# An antibody Fv against a HicB-like antitoxin

The starting design is an antibody Fv that sits across helices and strands of a HicB-like antitoxin domain-containing protein from *Anaerostipes caccae*, mainly through its light chain.

Target: MMKQKMAYPIVLKRTDDGYYVSIPDFDTGTQGETIADAMEMARDAIGLIGTDMEDEGKELPEPNTISPEIVPGDIVTLVDVDFLEYRKK

Starting design: VH: EVKLEESGGGLVQPGGSMKLSCVASGFTFSVSKMNWVRQSPEKGLDWVAEIGSEEDGYVTHYAESVKGRFTISRDDSKNSVYLQMNNLRPEDTGIYYCTPRSTLFNYWGQGTLVTVSA VL: DVVMTQTPLSLPVSLGDQASISCRSSQSLIYKGRFSLLHWFLQKPGQSPKLLIYKAILLASGVPERFSGSGSGTDFTLKISRVEAEDLGVYFCSQTRVYPFTFGGGTKLEIK

The predicted pose of the binder on its target:
């Protein structure tokens, strides 16, 4: 099933070098130097992983609003991913 | 739980032949690209061969050092991948691992030891 | 073939230290202008390699946040913010951008 657009929660955690980004629905993480960079890295990671899953015949995870463990200073937000546009890249 | 079990290793003379097997479970074997990787103290980790899925056309790729001597094959009904090794050389000695190349995960079995010695 | 060069070959540390391991490839590993097909593995004594980081920057499932990957193209770094005893072993980078797939020579993380 080819999904066009989805939105997924992410958690940004400050680190010495910027931000770690947790992507709970995909059970992975990445990093960025700034909040904006971390969000873009998460969007790209979701796009890459999700399109790879679809190519393997797997279904994308549903965007799950299960609250991950967070502490003061963590940033929880959503990123939208257009999988059809991601495949054109 | 992903499980990979390699078998078929042992001691063999130079010039001999041996066939390795790997049985897999815990993932969709039929859509995965399957690989053999070997490890020795002298050479470290050394990729040997890959076979694609049915959708890939079962396309094969080999390291130059084994091309023409080794043949990778698979049987999707048995969730198994094989490595036929012919004209074995002492430099083929090592632990041989079976591993899928999925876009999200790489899992390795425990390996099977192949020793090529006079 | 893509040559993968790891430095250092041996990295003695005390528990709690930061550790940094370098991997350099002889050609770019960028795929579709976005991620590098560079992966990091840890092999503990008596065990097979286990994936830590894939596509240079993505943590494998169950890998602690003290591990991070960085770099793109040809220069890559694995960092451990605070080394724990379970992190000891040999670290390998590998590339799956071009056949034949190739591995670095390994970096042994060990106690001083």
């Amino acid at each position: 099933m080819m999904k066009q657009k989805m939105a997924y929660p992410i958690v940004l955690k400050r680190t010495d070098d910027g931000y770690y980004v947790s992507i709970p629905d995909f059970d992975t993480g990445t990093q960025g130097e700034t909040i904006a960079d971390a969000m873009e890295m998460a969007r790209d990671a979701i796009g890459l992983i999700g399109t790879d899953m679809e190519d393997e015949g797997k279904e994308l995870p549903e965007p799950n609003t299960i609250s991950p463990e967070i502490v003061p200073g963590d940033i929880v937000t959503l990123v939208d991913v257009d999988f059809l546009e991601y495949r054109k890249k | 739980e992903v499980k990979l079990e390699e078998s078929g290793g042992g001691l063999v003379q130079p010039g001999g032949s041996m066939k390795l097997s790997c049985v897999a479970s815990g993932f969709t074997f039929s859509v995965s690209k399957m690989n053999w990787v070997r490890q020795s103290p002298e050479k470290g980790l050394d990729w040997v061969a890959e076979i694609g899925s049915e959708e890939d056309g079962y396309v094969t790729h080999y390291a130059e050092s084994v091309k023409g001597r080794f043949t990778i094959s698979r049987d999707d009904s048995k969730n198994s991948v094989y490595l036929q090794m012919n004209n074995l050389r002492p430099e083929d000695t090592g632990i041989y691992y079976c591993t899928p190349r999925s876009t999200l995960f790489n899992y390795w079995g425990q390996g099977t030891l192949v020793t090529v010695s006079a | 073939d893509v040559v993968m060069t790891q430095t250092p070959l041996s990295l003695p540390v005390s528990l709690g230290d930061q550790a940094s391991i370098s991997c350099r490839s002889s050609q770019s590993l960028i795929y579709k202008g976005r991620f590098s097909l560079l992966h990091w593995f840890l092999q503990k004594p008596g065990q097979s390699p286990k994936l830590l980081i894939y596509k240079a920057i993505l943590l494998a499932s169950g890998v602690p946040e003290r591990f991070s990957g960085s770099g793109s193209g040809t220069d890559f770094t694995l960092k451990i913010s605070r080394v724990e005893a379970e992190d000891l072993g040999v670290y390998f980078c590998s590339q799956t951008r071009v056949y034949p797939f190739t591995f670095g020579g390994g970096t042994k993380l060990e106690i001083k």

Binder residues carry H: (heavy) or L: (light) and are numbered sequentially along each chain; target residues have no prefix. CDR-H3 and CDR-L1 meet a helical surface that includes Asp44, Leu48 and Met53. CDR-L2 reaches from that surface to a strand, where L:Leu59 hydrogen-bonds through its backbone to Thr28 and Gly29. All structures and binding changes here are computed, and none is confirmed by measurement.

## Round 1: H:L104G and L:L58V

The H:L104G, L:L58V form is predicted to grip the target less tightly. H:Leu104 originally covers Ile49 and Met53, and L:Leu58 covers Ala45 and Ile49. The variant cannot be placed reliably, so lost hydrophobic coverage is only a plausible explanation.

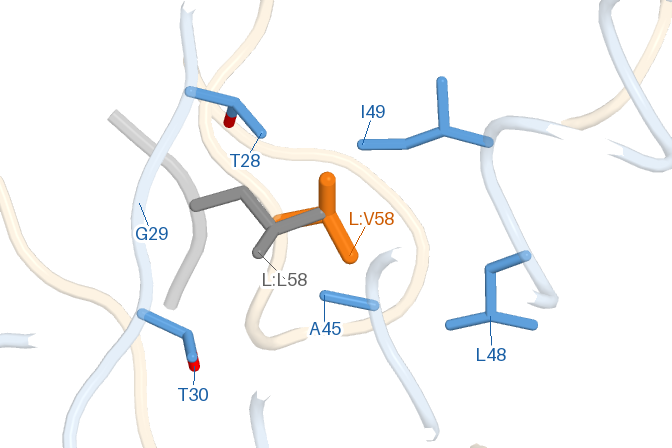
L:L58V near Ala45 and Ile49, with the old side chain gray, the new one orange and target residues blue. These views use one predicted model apiece and draw its polar contacts as dashes; the discussion ignores those that don't recur across predictions.

## Round 2: L:R34H

Our model suggests that L:R34H greatly enhances recognition of the target. The arginine lies against Asp44, Tyr86 and the similarly charged Lys89. Histidine instead rests on Met41 and hydrogen-bonds to Asp44, while L:Tyr31 gains contact with Leu48. Relief of repulsion and a closer fit probably both help. The mutation is carried forward.

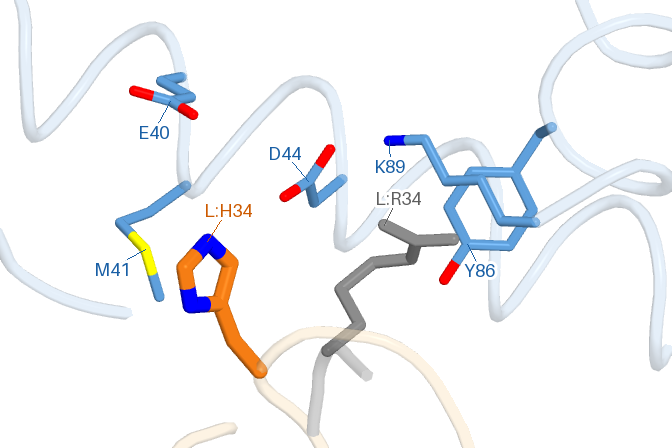
L:R34H with Met41, Asp44, Tyr86 and Lys89.

## Round 3: H:L104I

Modeling suggests that, upon H:L104I, the binder roughly retains its affinity. The side chain trades Met53 for Ile49, apparently an even exchange of hydrophobic partners. The best design so far stands.

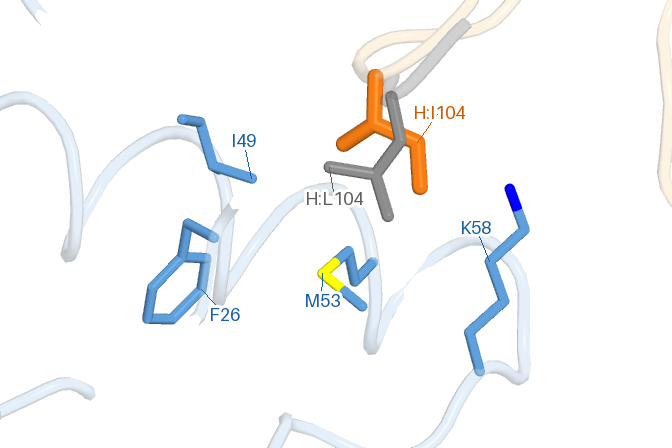
H:L104I near Ile49 and Met53.

## Round 4: H:L104V

The H:L104V form is expected to hold the target less tightly. Valine loses Met53 without finding a steady replacement, and H:Thr103 comes away from Asp52. Valine is probably too short to reach this patch.

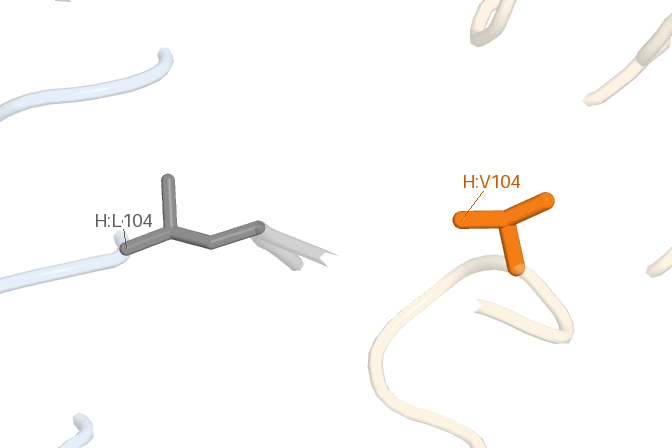
H:L104V, with the old binder laid onto the new pose and no target residue near enough to draw.

## Round 5: L:F35A and L:S61E

Our model suggests that L:F35A with L:S61E severely hinders recognition. The phenyl ring spans Asp44, Ala45 and Leu48, whereas alanine reaches only Leu48. Glutamate replaces serine's hydrogen bond to Asp27 with a like charge nearby. Lost packing and repulsion could each contribute.

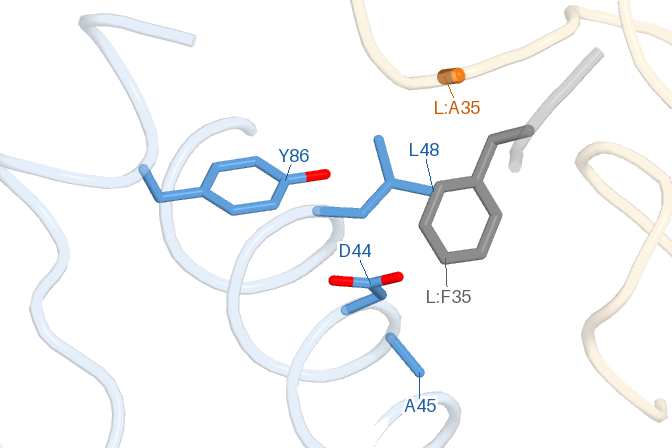
L:F35A beside Asp44, Ala45 and Leu48.

## Round 6: H:L104Y, L:I57N and L:A60Q

Upon H:L104Y, L:I57N and L:A60Q, the modeled binder loses much affinity. Beforehand, H:Leu104 touches Met53, the L:Ile57 backbone bonds to Thr30, and L:Ala60 grazes Asp27. No dependable pose emerges to show which mutation is responsible.

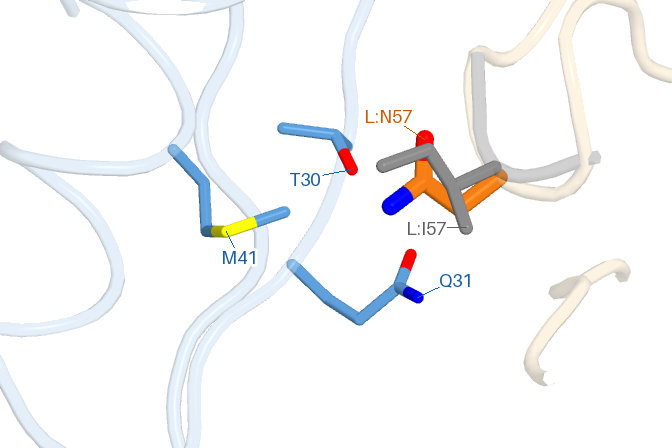
L:I57N near Thr30 and Met41, with the variant laid onto the earlier pose.

## Round 7: L:H34A and L:I57N

The L:H34A, L:I57N form has a weaker predicted grip. Alanine still touches Met41 but gives up the Asp44 hydrogen bond, while asparagine preserves the backbone bond to Thr30. Packing elsewhere against Ile49, Asp52 and Met53 also disappears, suggesting a wider loosening.

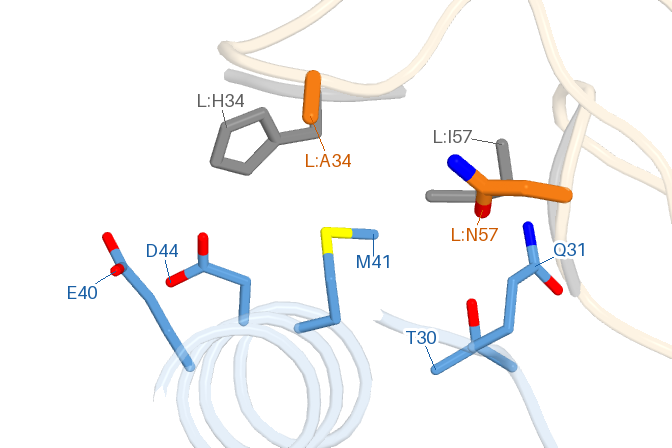
L:H34A and L:I57N with Thr30, Met41 and Asp44.

## Round 8: L:S61R

Our model suggests that L:S61R hinders recognition. Serine's hydrogen bond to Asp27 becomes a salt bridge, so the contacts do not explain the loss. Desolvating and ordering a long arginine may cost more than the charge pair returns.

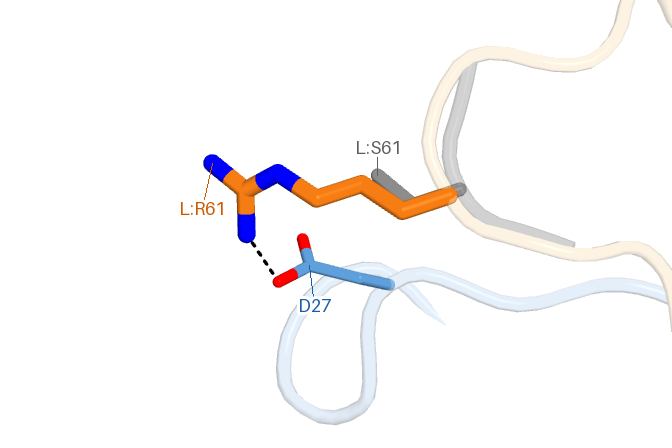
L:S61R beside Asp27.

## Round 9: L:Y31F, L:Y54F and L:L59I

Upon L:Y31F, L:Y54F and L:L59I, computed affinity stays about level. Removing the hydroxyls costs hydrogen bonds to Asp52 and Thr28, respectively, while L:Ile59 keeps leucine's strand contacts. New contacts, including a bond from H:Thr103 to Asp52, may compensate. These mutations are not kept.

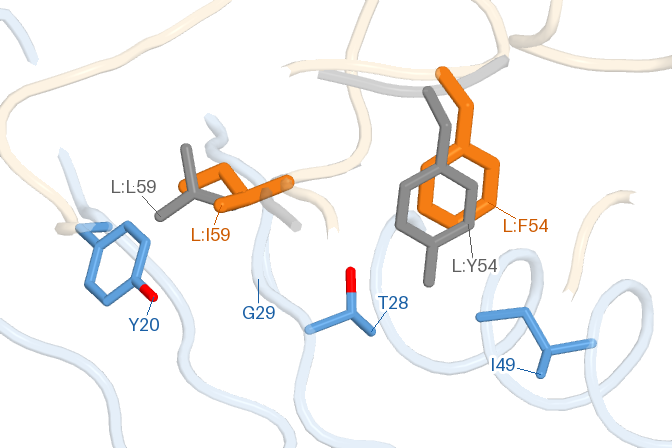
L:L59I and L:Y54F with Tyr20, Thr28, Gly29 and Ile49.

## Round 10: L:F35Y

The L:F35Y form is predicted to grip about as tightly as the best design so far, and is not adopted. Tyrosine still lies against Asp44 and Leu48 and adds hydrogen bonds to Asp44 and the Ala45 backbone. However, L:His34 loses its own Asp44 bond, perhaps canceling the gain.

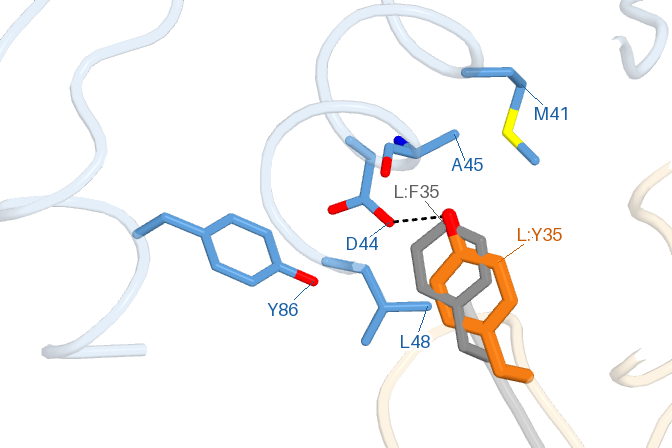
L:F35Y beside Asp44, Ala45 and Leu48.

## Round 11: H:S32V, H:R101L and L:K32R

Our model suggests that H:S32V, H:R101L and L:K32R together impair recognition. Neither heavy-chain position steadily touches the target before or after. L:Arg32 leaves lysine's partner Leu48 for Tyr86, bonding to its backbone. Elsewhere, contacts form with Glu56 and Lys58, but H:Thr103 loses Asp52. No single cause stands out.

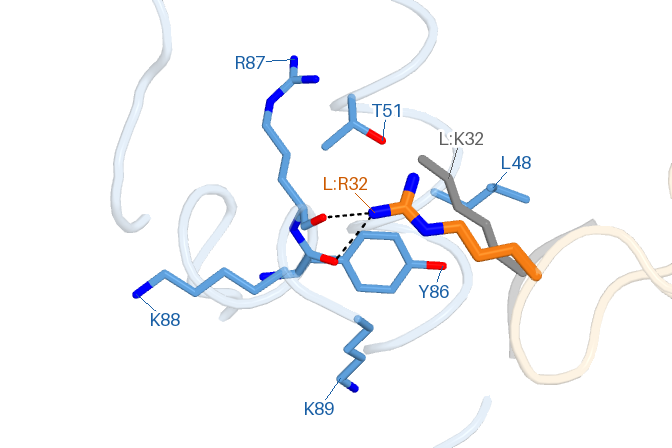
L:K32R with Leu48 and Tyr86.

## Round 12: L:Y54F, L:I57F and L:L58V

Modeling suggests that, upon L:Y54F, L:I57F and L:L58V, affinity falls sharply. The original residues engage Thr28, Thr30 and Ile49, respectively, and the variant has no trustworthy placement. Reshaping these neighbors together may spoil the fit between strand and helix.

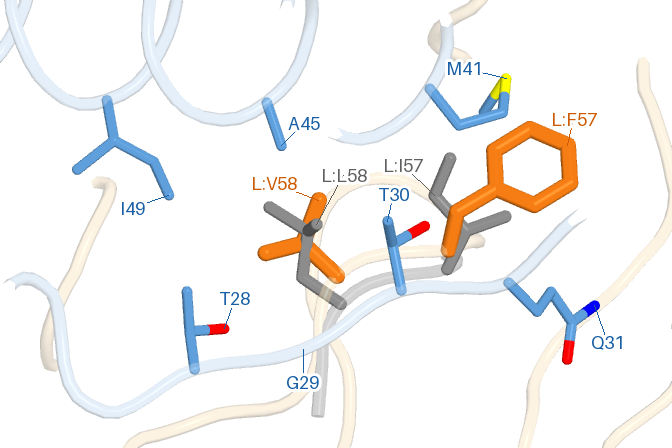
L:I57F and L:L58V near Thr30, Met41 and Ile49.

## Round 13: L:H34G and L:L59Y

The L:H34G, L:L59Y form is expected to grip far less tightly. Glycine abandons Met41 and Asp44. Tyrosine keeps leucine's strand contacts and adds Thr30 and a hydrogen bond to Gln31, but L:Gly69 loses its Gln31 bond and L:Tyr31 leaves Leu48. Either the missing histidine or the larger ring could be at fault.

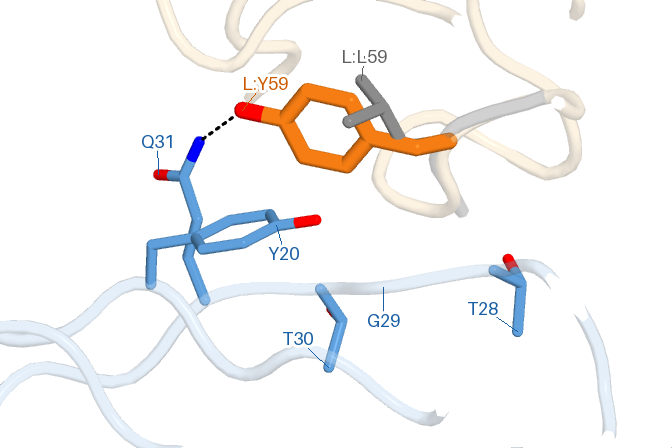
L:L59Y with Tyr20, Gly29, Thr30 and Gln31.

## Round 14: H:V31K, H:S32V and H:F105Y

Our model suggests that H:V31K, H:S32V and H:F105Y together enhance recognition. Where valine only grazes Glu56, H:Lys31 lies against Glu56 and Gly57, and its charge may suit this acidic helix end. Position H:32 still lacks a steady partner, and H:105 remains marginal. H:Thr103 gains a hydrogen bond to Asp52, and L:Lys32 reaches Tyr86. All three mutations are carried forward, their separate contributions unresolved.

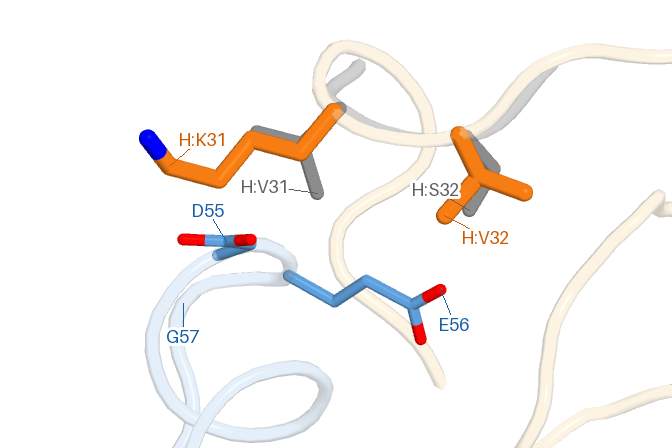
H:V31K and H:S32V near Asp55, Glu56 and Gly57, with the old binder laid onto the new pose.

## Round 15: L:F35L

Upon L:F35L, the binder is predicted to lose affinity. Leucine keeps Leu48 but releases Asp44 and Ala45, as alanine does, and a salt bridge from L:Lys79 to Asp17 also goes. Since tyrosine is tolerated, this helical surface seems to favor a broad aromatic ring.

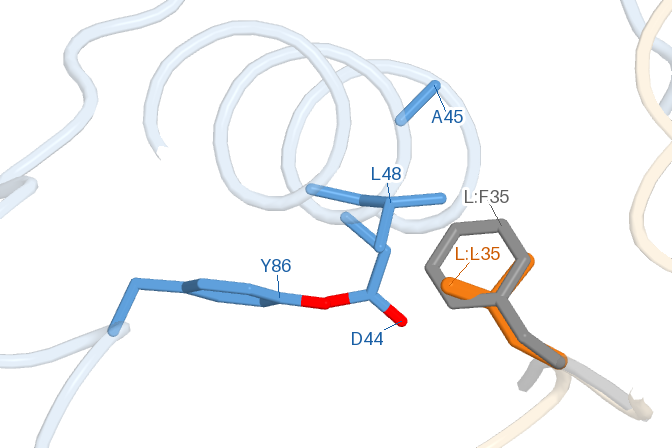
L:F35L beside Asp44, Ala45 and Leu48.

## Round 16: H:L104I and L:I57V

The H:L104I, L:I57V form is predicted to grip more tightly and becomes the best design so far. H:Ile104 keeps Met53 and adds Lys58, while L:Val57 keeps the Thr30 backbone bond and adds Met41. L:Tyr54 and L:Leu58 settle onto Ile49 and Ala45, respectively. H:L104I alone is neutral in round 3, which hints at a role for valine, although the surrounding design differs.

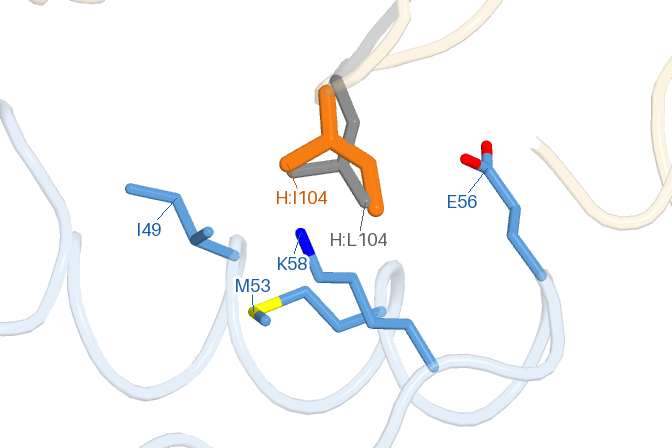
H:L104I with Ile49, Met53, Glu56 and Lys58.

## Round 17: L:Y31F

Our model suggests that L:Y31F hardly affects recognition. Either ring merely brushes Leu48, so the hydroxyl appears dispensable here. The tyrosine stays.

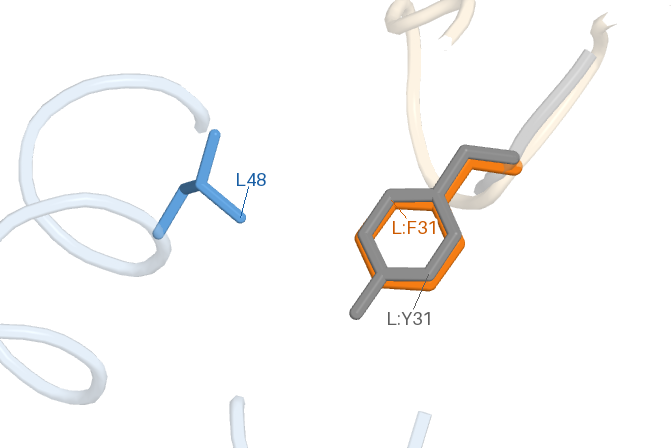
L:Y31F beside Leu48.

## The final design and what the target favors

The best design overall comes from round 16: VH: EVKLEESGGGLVQPGGSMKLSCVASGFTFSKVKMNWVRQSPEKGLDWVAEIGSEEDGYVTHYAESVKGRFTISRDDSKNSVYLQMNNLRPEDTGIYYCTPRSTIYNYWGQGTLVTVSA VL: DVVMTQTPLSLPVSLGDQASISCRSSQSLIYKGHFSLLHWFLQKPGQSPKLLIYKAVLLASGVPERFSGSGSGTDFTLKISRVEAEDLGVYFCSQTRVYPFTFGGGTKLEIK

It carries L:R34H, L:I57V, H:V31K, H:S32V, H:L104I and H:F105Y. Its interface is confidently modeled, and its predicted binding is far better than that of the starting design.

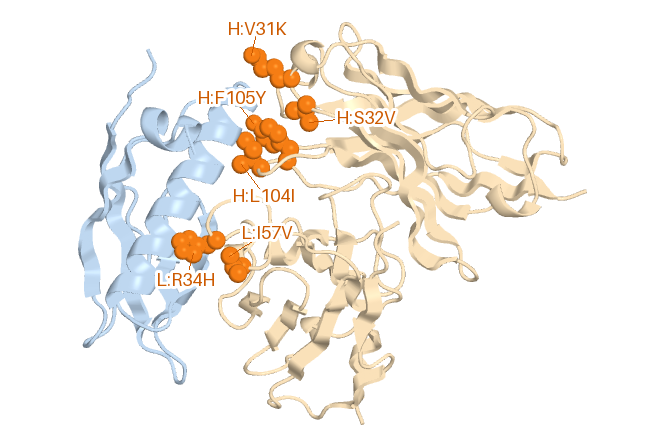
The final complex, with the target pale blue, the binder pale orange and side chains that differ from the start as orange spheres.

On the helical surface, the predictions favor histidine at L:34, touching Met41 and bonding to Asp44, beside an aromatic ring at L:35 that spans Asp44 to Leu48. Near Ile49 and Met53, they favor leucine or isoleucine at H:104, with H:Thr103 engaging Asp52. Lysine at H:31 and valine at L:57 belong to favorable combinations, though neither is tested alone.

Along the strand, the favored design keeps backbone hydrogen bonds from L:57, L:59 and L:69, with leucines at L:58 and L:59 and a small serine at L:61.

The predictions disfavor arginine at L:34 near Lys89, short side chains at H:104, aliphatic replacements at L:35, and long charged residues at L:61. An added hydrogen bond or salt bridge is not enough to improve predicted binding; the gains come with close packing that preserves most of the surrounding interface.